User: The target is the Mlr0862 protein from an unclassified Aureimonas, possibly a single domain of it.

Target sequence: MVKKGFETDATIDDQATSLAIEGLSFVASDTVLFNRFLRLTGLELENLRDAAGEPAFLAGVLDFIIGDETTLEEFAAHAGVRPQDVAAARRAFGTDYAESFS

Starting nanobody, numbered sequentially: QVQLQESGGGLVQAGGSLRLSCAASGGISNINIMGWFRQAPGKEREFVAASISDIDITYYADSVRGRFTISRDNAKNTVYLEMNSLKPEDTAVYYCAAITIDRRLLLLGEPSKFWGQGTQVTVSS

Backbone model:
């Protein structure tokens, strides 16, 4: 039996948060990757700082990295982790963002 | 290699303030992320705050948001943590961290993450 409690915002693993922040810097350090990230997420430079404050933003950064095999492998090597560790970090953000929409 | 020197730790009463600083020195000219982590006895190191220079964005752990402020002086390669409204739960060794992103260093197997030695912050009731 799974005991259901009301999910509250922002139960994010600190290690997952740290890895996602590193991922953002990794993407931002490459102009081509960063422009693609902005296009795919629909973000604009004008509102980037406000968007960056949301947990969904960091989850989106990890999704972007995971969605391209070459980017994922390069990031994982840079961060000193395995690609599956990046996937685990993404799961630590959970699906609360998607559930709040529905 | 990058060397990090923290200062500003100490003993303070609950509700008080401290300012930590961390100066980076060494041969690396670009440091993409500077930030702070902390470790209480018997616990894993946890994220506190980070500053990303590429896009000038800061992040804070939820437990410190609104009480701590990270700032950065890029000309001095120095990061600061202003800690206000301190609580006993903030007691920990605070570590400065620096991350550089350089694919050349990665190919050479050189470190891309650097840690300071830590500075003790103790908040008494």

Reply: All structures and binding effects discussed here are computed, not measured.

User: What does p.Arg103Gly + p.Leu106Phe do to the nanobody?

Reply: It is expected to reduce affinity sharply, with no reliable binding pose. In CDR3, Arg103 forms salt bridges with target Asp30 and Glu74, while Leu106 rests against target Ala77 and His78. Glycine removes the charge and phenylalanine adds bulk; either could be responsible. The starting design remains the template for further mutations.

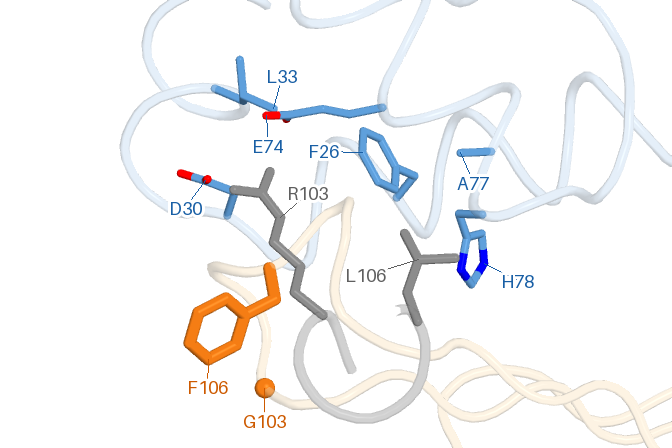
p.Arg103Gly + p.Leu106Phe overlaid near target Asp30, Glu74, Ala77 and His78, with old side chains gray, new ones orange and target residues blue. Each close-up shows one of several predicted models, with close polar atoms joined by dashes; the text follows the consensus of the predictions, so the two can differ.

User: And p.Ile52Val + p.Asp56Trp, in CDR2?

Reply: Affinity is expected to stay about level, so the template stands. Ile52 touches target Ile21, Leu24 and Ser25, whereas the shorter valine reaches only Ser25. Trp56 lies against target Arg49, replacing aspartate's salt bridge and backbone hydrogen bond. Some neighboring packing also disappears, so gains and losses may cancel.

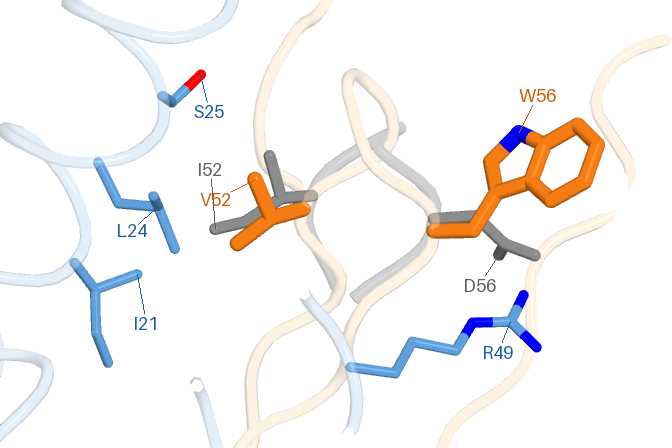
p.Ile52Val + p.Asp56Trp with target Ile21, Leu24, Ser25 and Arg49.

User: What about p.Tyr59Met?

Reply: This mutation is expected to reduce affinity greatly, leaving no dependable pose. Tyr59 in CDR2 covers target Ile21, Leu24, Ala52 and Leu58 and hydrogen-bonds to the Ala52 backbone. Methionine is hydrophobic but lacks the ring and hydroxyl that this patch apparently favors.

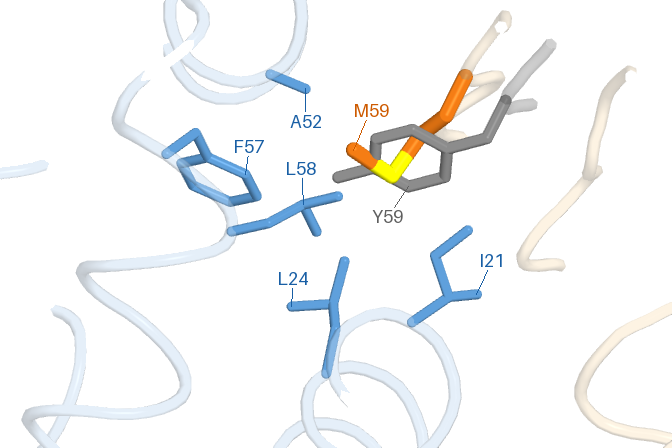
p.Tyr59Met beside target Ile21, Leu24, Ala52 and Leu58.

User: How does p.Ala50Leu + p.Ile57Asp fare?

Reply: The pair is expected to reduce affinity steeply, and no convincing complex emerges. In CDR2, Ala50 just grazes target Ile21, and Ile57 meets target Leu48 and Ala52. Leucine may crowd the interface, or aspartate may put a charge against nonpolar surface.

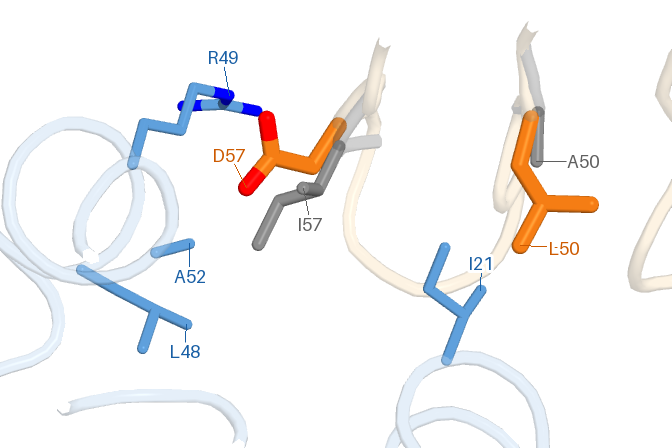
p.Ala50Leu + p.Ile57Asp overlaid near target Ile21, Leu48 and Ala52.

User: What happens with p.Asn32Asp + p.Asp56Arg?

Reply: These are expected to reduce affinity severely, with the pose unresolved. Asn32 in CDR1 only brushes target Ser25 and Ser29. Arg56 would face target Arg49, plausibly turning attraction into repulsion, though Asp32 could also contribute.

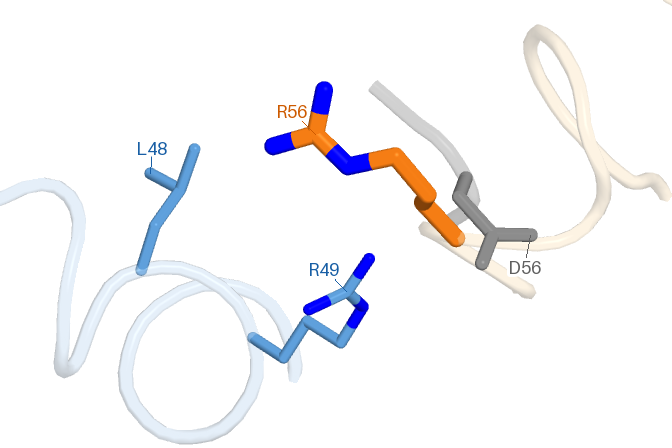
p.Asp56Arg overlaid near target Leu48 and Arg49.

User: And p.Asp54Ile + p.Ile101Phe?

Reply: This design is expected to enhance affinity and becomes the template. In CDR2, Ile54 settles against target Ala28, which aspartate only skims. In CDR3, Phe101 keeps isoleucine's contacts with target Ser25, Phe26 and His78 and adds Glu22, although framework Phe47 loses some packing. The broad ring may fill the space between target helices better, but this design cannot separate the mutations.

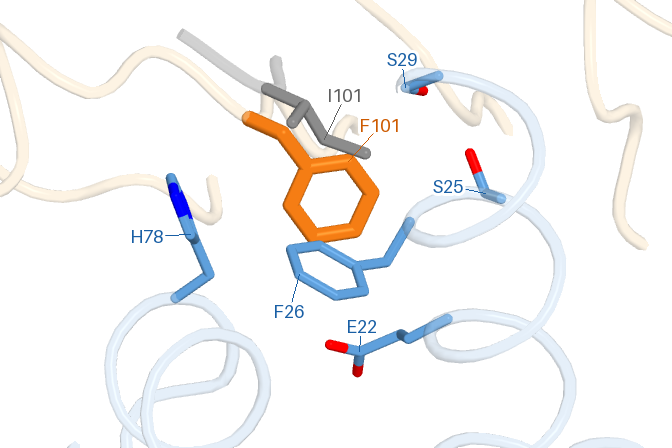
p.Ile101Phe among target Glu22, Ser25, Phe26 and His78.

User: What does p.Ile99Val do?

Reply: Little change in affinity is expected, and the template stays. Ile99 in CDR3 leans on target Glu22, which valine hardly reaches, suggesting a minor contact.

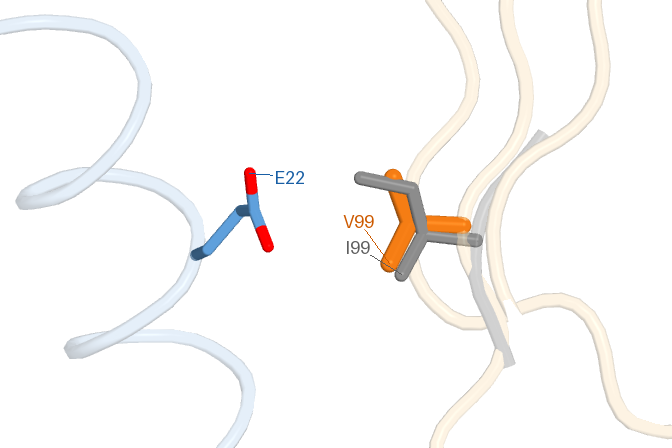
p.Ile99Val beside target Glu22.

User: How about p.Ile55Arg?

Reply: It is expected to reduce affinity drastically, without a credible pose. Ile55 in CDR2 nestles among target Leu24, Ala28, Phe34 and Leu48. Such a nonpolar pocket probably cannot compensate for burying arginine's charge.

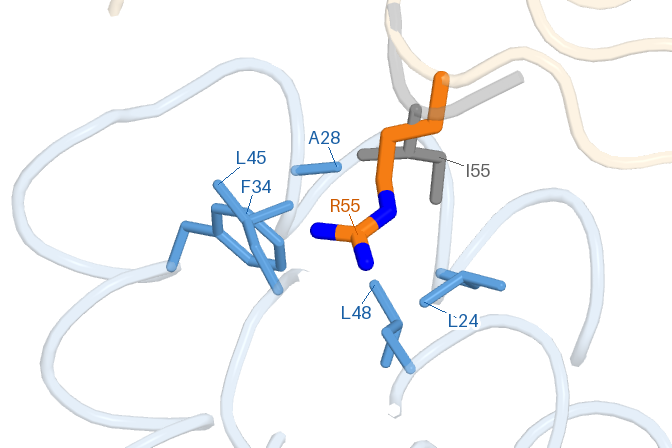
p.Ile55Arg overlaid near target Leu24, Ala28, Phe34 and Leu48.

User: And p.Ile52Arg?

Reply: This too is expected to reduce affinity heavily and leaves the pose uncertain. Ile52 sits against target Ile21, Leu24 and Ser25. Valine is tolerated in the earlier pair, so the site seems to suit compact nonpolar residues over a long, charged one.

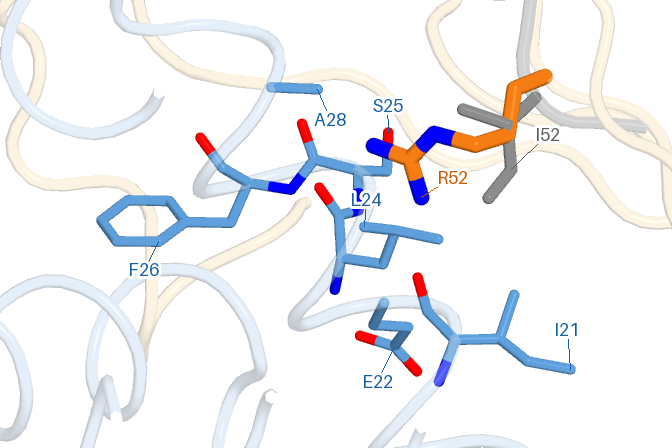
p.Ile52Arg overlaid near target Ile21, Leu24 and Ser25.

User: What comes of p.Ile33Leu, in CDR1?

Reply: The mutation is expected to enhance affinity and is carried into the template. Leucine touches target Glu22 and Ser25 just as isoleucine does, while binder Ser112 gains packing against target His78. The different branching may seat the nanobody better, though the local contacts do not explain the gain.

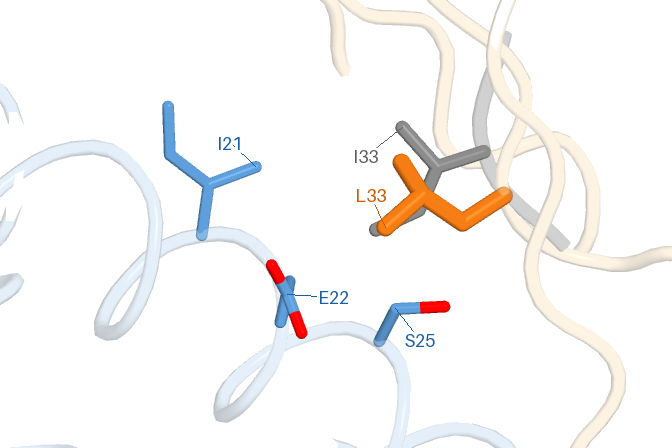
p.Ile33Leu with target Ile21, Glu22 and Ser25.

User: What about p.Ile31Leu + p.Ile54Asp?

Reply: Together they are expected to enhance affinity, giving a new template. Position 31 in CDR1 has no lasting target contact with either residue, and the restored Asp54 still touches target Ala28. Elsewhere, binder Leu33 reaches target Ile21, and backbone hydrogen bonds link binder Asn32 to target Ser25 and binder Ile55 to target Arg49. The benefit may be indirect, and neither mutation can be credited alone.

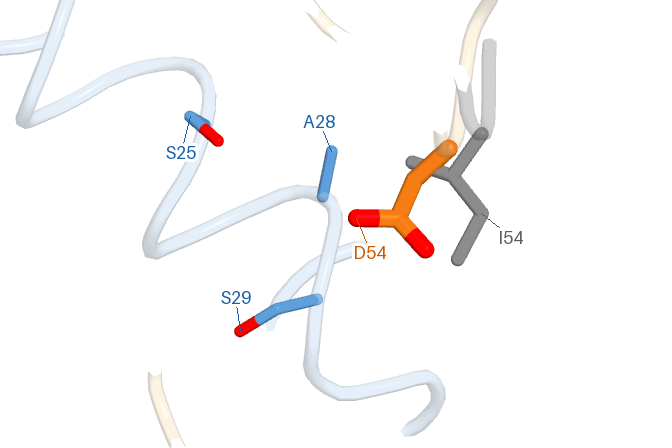
p.Ile54Asp near target Ser25, Ala28 and Ser29.

User: And p.Ile57Leu + p.Phe101Ile?

Reply: This combination is expected to reduce affinity, so it is dropped. Ile57 now rests on target Phe6, whereas leucine meets target Arg49 and Ala52. Ile101 retains phenylalanine's partners, target Ser25, Phe26, Ser29 and His78, but backbone hydrogen bonds from binder Asn32, Phe47 and Ile55 vanish. The result fits a preference for Phe101, although Leu57 could equally be the cause.

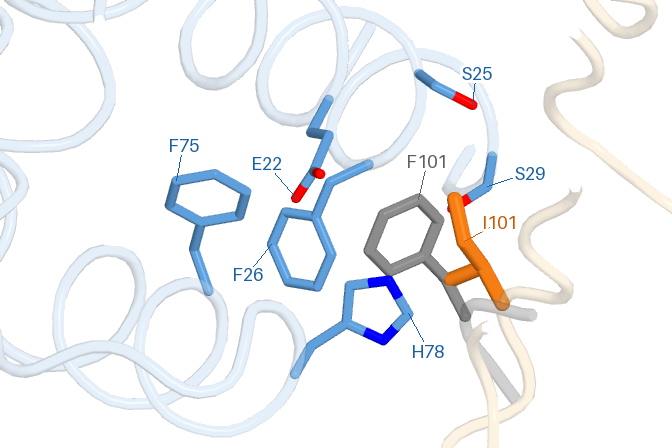
p.Phe101Ile among target Ser25, Phe26, Ser29 and His78.

User: What does p.Leu106Ile do?

Reply: Affinity is expected to remain similar, and the template keeps leucine. Both residues lie against target Ala77 and His78, which seem indifferent to the branching.

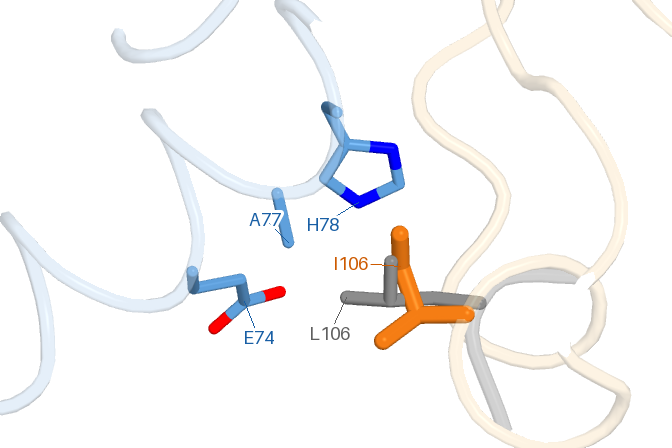
p.Leu106Ile beside target Ala77 and His78.

User: How does p.Ile57Arg fare?

Reply: Arginine is expected to reduce affinity substantially, with no trustworthy pose. It replaces a nonpolar contact with target Phe6 by a charge near target Arg49. Considered with the aspartate design, this suggests that position 57 takes charge poorly.

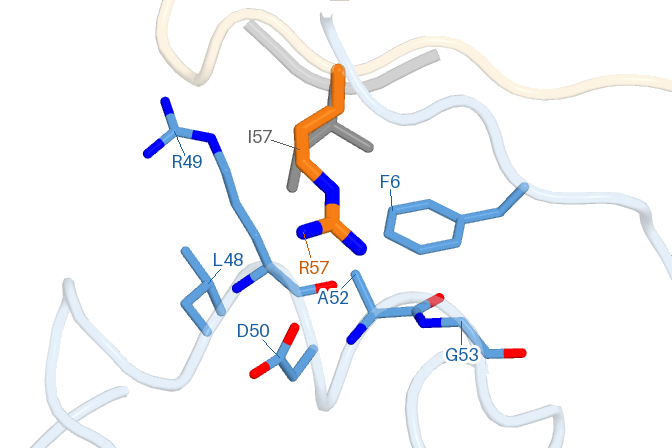
p.Ile57Arg overlaid near target Phe6, Leu48, Arg49 and Ala52.

User: And p.Tyr59Arg + p.Ser112Arg?

Reply: They are expected to reduce affinity markedly, and no clear pose forms. Tyr59 now touches target Phe6 and Thr8 as well as its earlier patch, while Ser112 in CDR3 hydrogen-bonds to target His78. Given the methionine result, losing tyrosine may be enough, leaving the effect of Arg112 unknown.

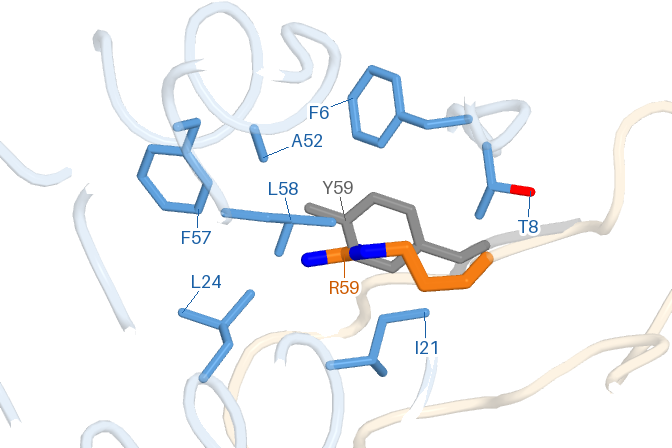
p.Tyr59Arg overlaid near target Phe6, Thr8, Ile21, Leu24, Ala52 and Leu58.

User: What about p.Ser112Asn?

Reply: No appreciable change in affinity is expected, so serine stays. Asparagine hydrogen-bonds to the backbone of target His78, apparently substituting for serine's bond. The pose shifts: binder Lys113 gains packing on target Ala79, while binder Ile57 and Thr58 lose their contacts with target Phe6.

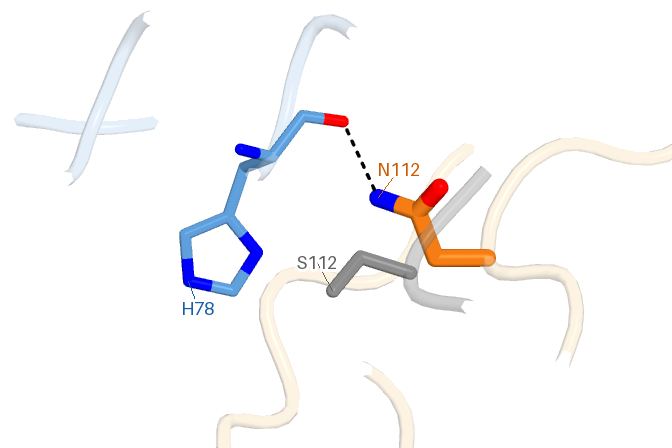
p.Ser112Asn beside target His78.

User: What happens with p.Asp56Ser + p.Arg103Pro?

Reply: This design is expected to reduce affinity strongly and lacks a reliable pose. In the template, Asp56 pairs with target Lys3 and Arg103 with target Glu74. Neither replacement can form a salt bridge, and proline may also distort CDR3. Their shares of the loss are unclear.

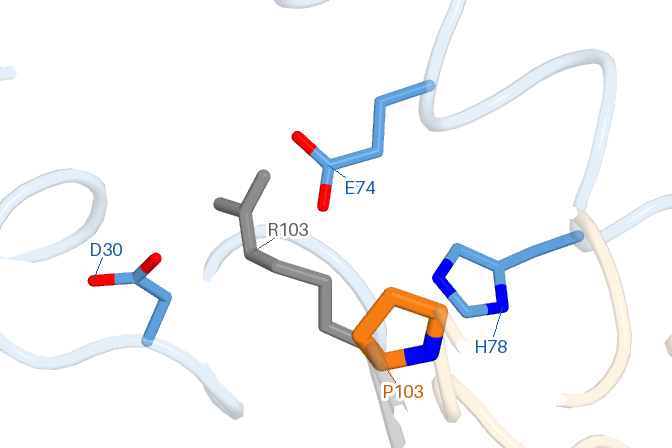
p.Arg103Pro overlaid near target Asp30, Glu74 and His78.

User: And p.Thr58Trp + p.Lys113Gln?

Reply: The mutations are expected to reduce affinity considerably, with no settled pose. Thr58 in CDR2 makes a backbone-to-backbone hydrogen bond with target Phe6, which bulky tryptophan might disturb. In CDR3, neutral glutamine gives up Lys113's salt bridge with target Glu22. Either could matter.

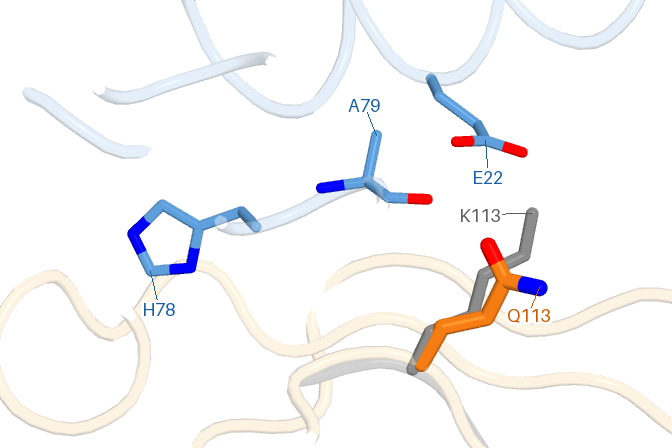
p.Lys113Gln overlaid near target Glu22, His78 and Ala79.

User: Which design is best overall, and what does this target want?

Reply: The best is the current template, p.Ile31Leu + p.Ile33Leu + p.Ile101Phe relative to the start. It has a confidently predicted interface and is expected to enhance affinity greatly.

Final sequence: QVQLQESGGGLVQAGGSLRLSCAASGGISNLNLMGWFRQAPGKEREFVAASISDIDITYYADSVRGRFTISRDNAKNTVYLEMNSLKPEDTAVYYCAAITFDRRLLLLGEPSKFWGQGTQVTVSS

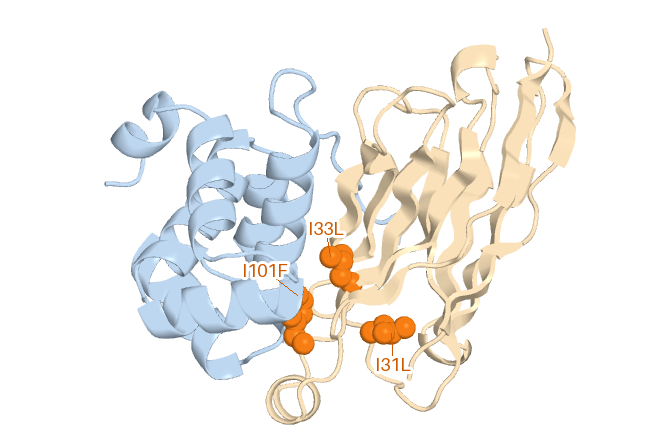
The final complex, with the target pale blue, the nanobody pale orange and side chains differing from the start as orange spheres.

The predictions favor a hydrophobic CDR2 face: compact nonpolar residues at binder positions 52, 55 and 57, and Tyr59 over target Ile21, Leu24, Ala52 and Leu58. Binder Thr58 and Tyr60 add backbone hydrogen bonds to the target's N-terminal loop. Leucine is preferred at binder position 33, and Phe101 probably suits target Phe26 and His78. Binder position 106 accepts leucine or isoleucine, and 112 a small hydrogen-bonding residue.

They also favor keeping binder Arg103 and Lys113 opposite target Glu74 and Glu22, although neither is changed in isolation. The clearest things to avoid are arginine at binder positions 52, 55 or 57 and the loss of Tyr59.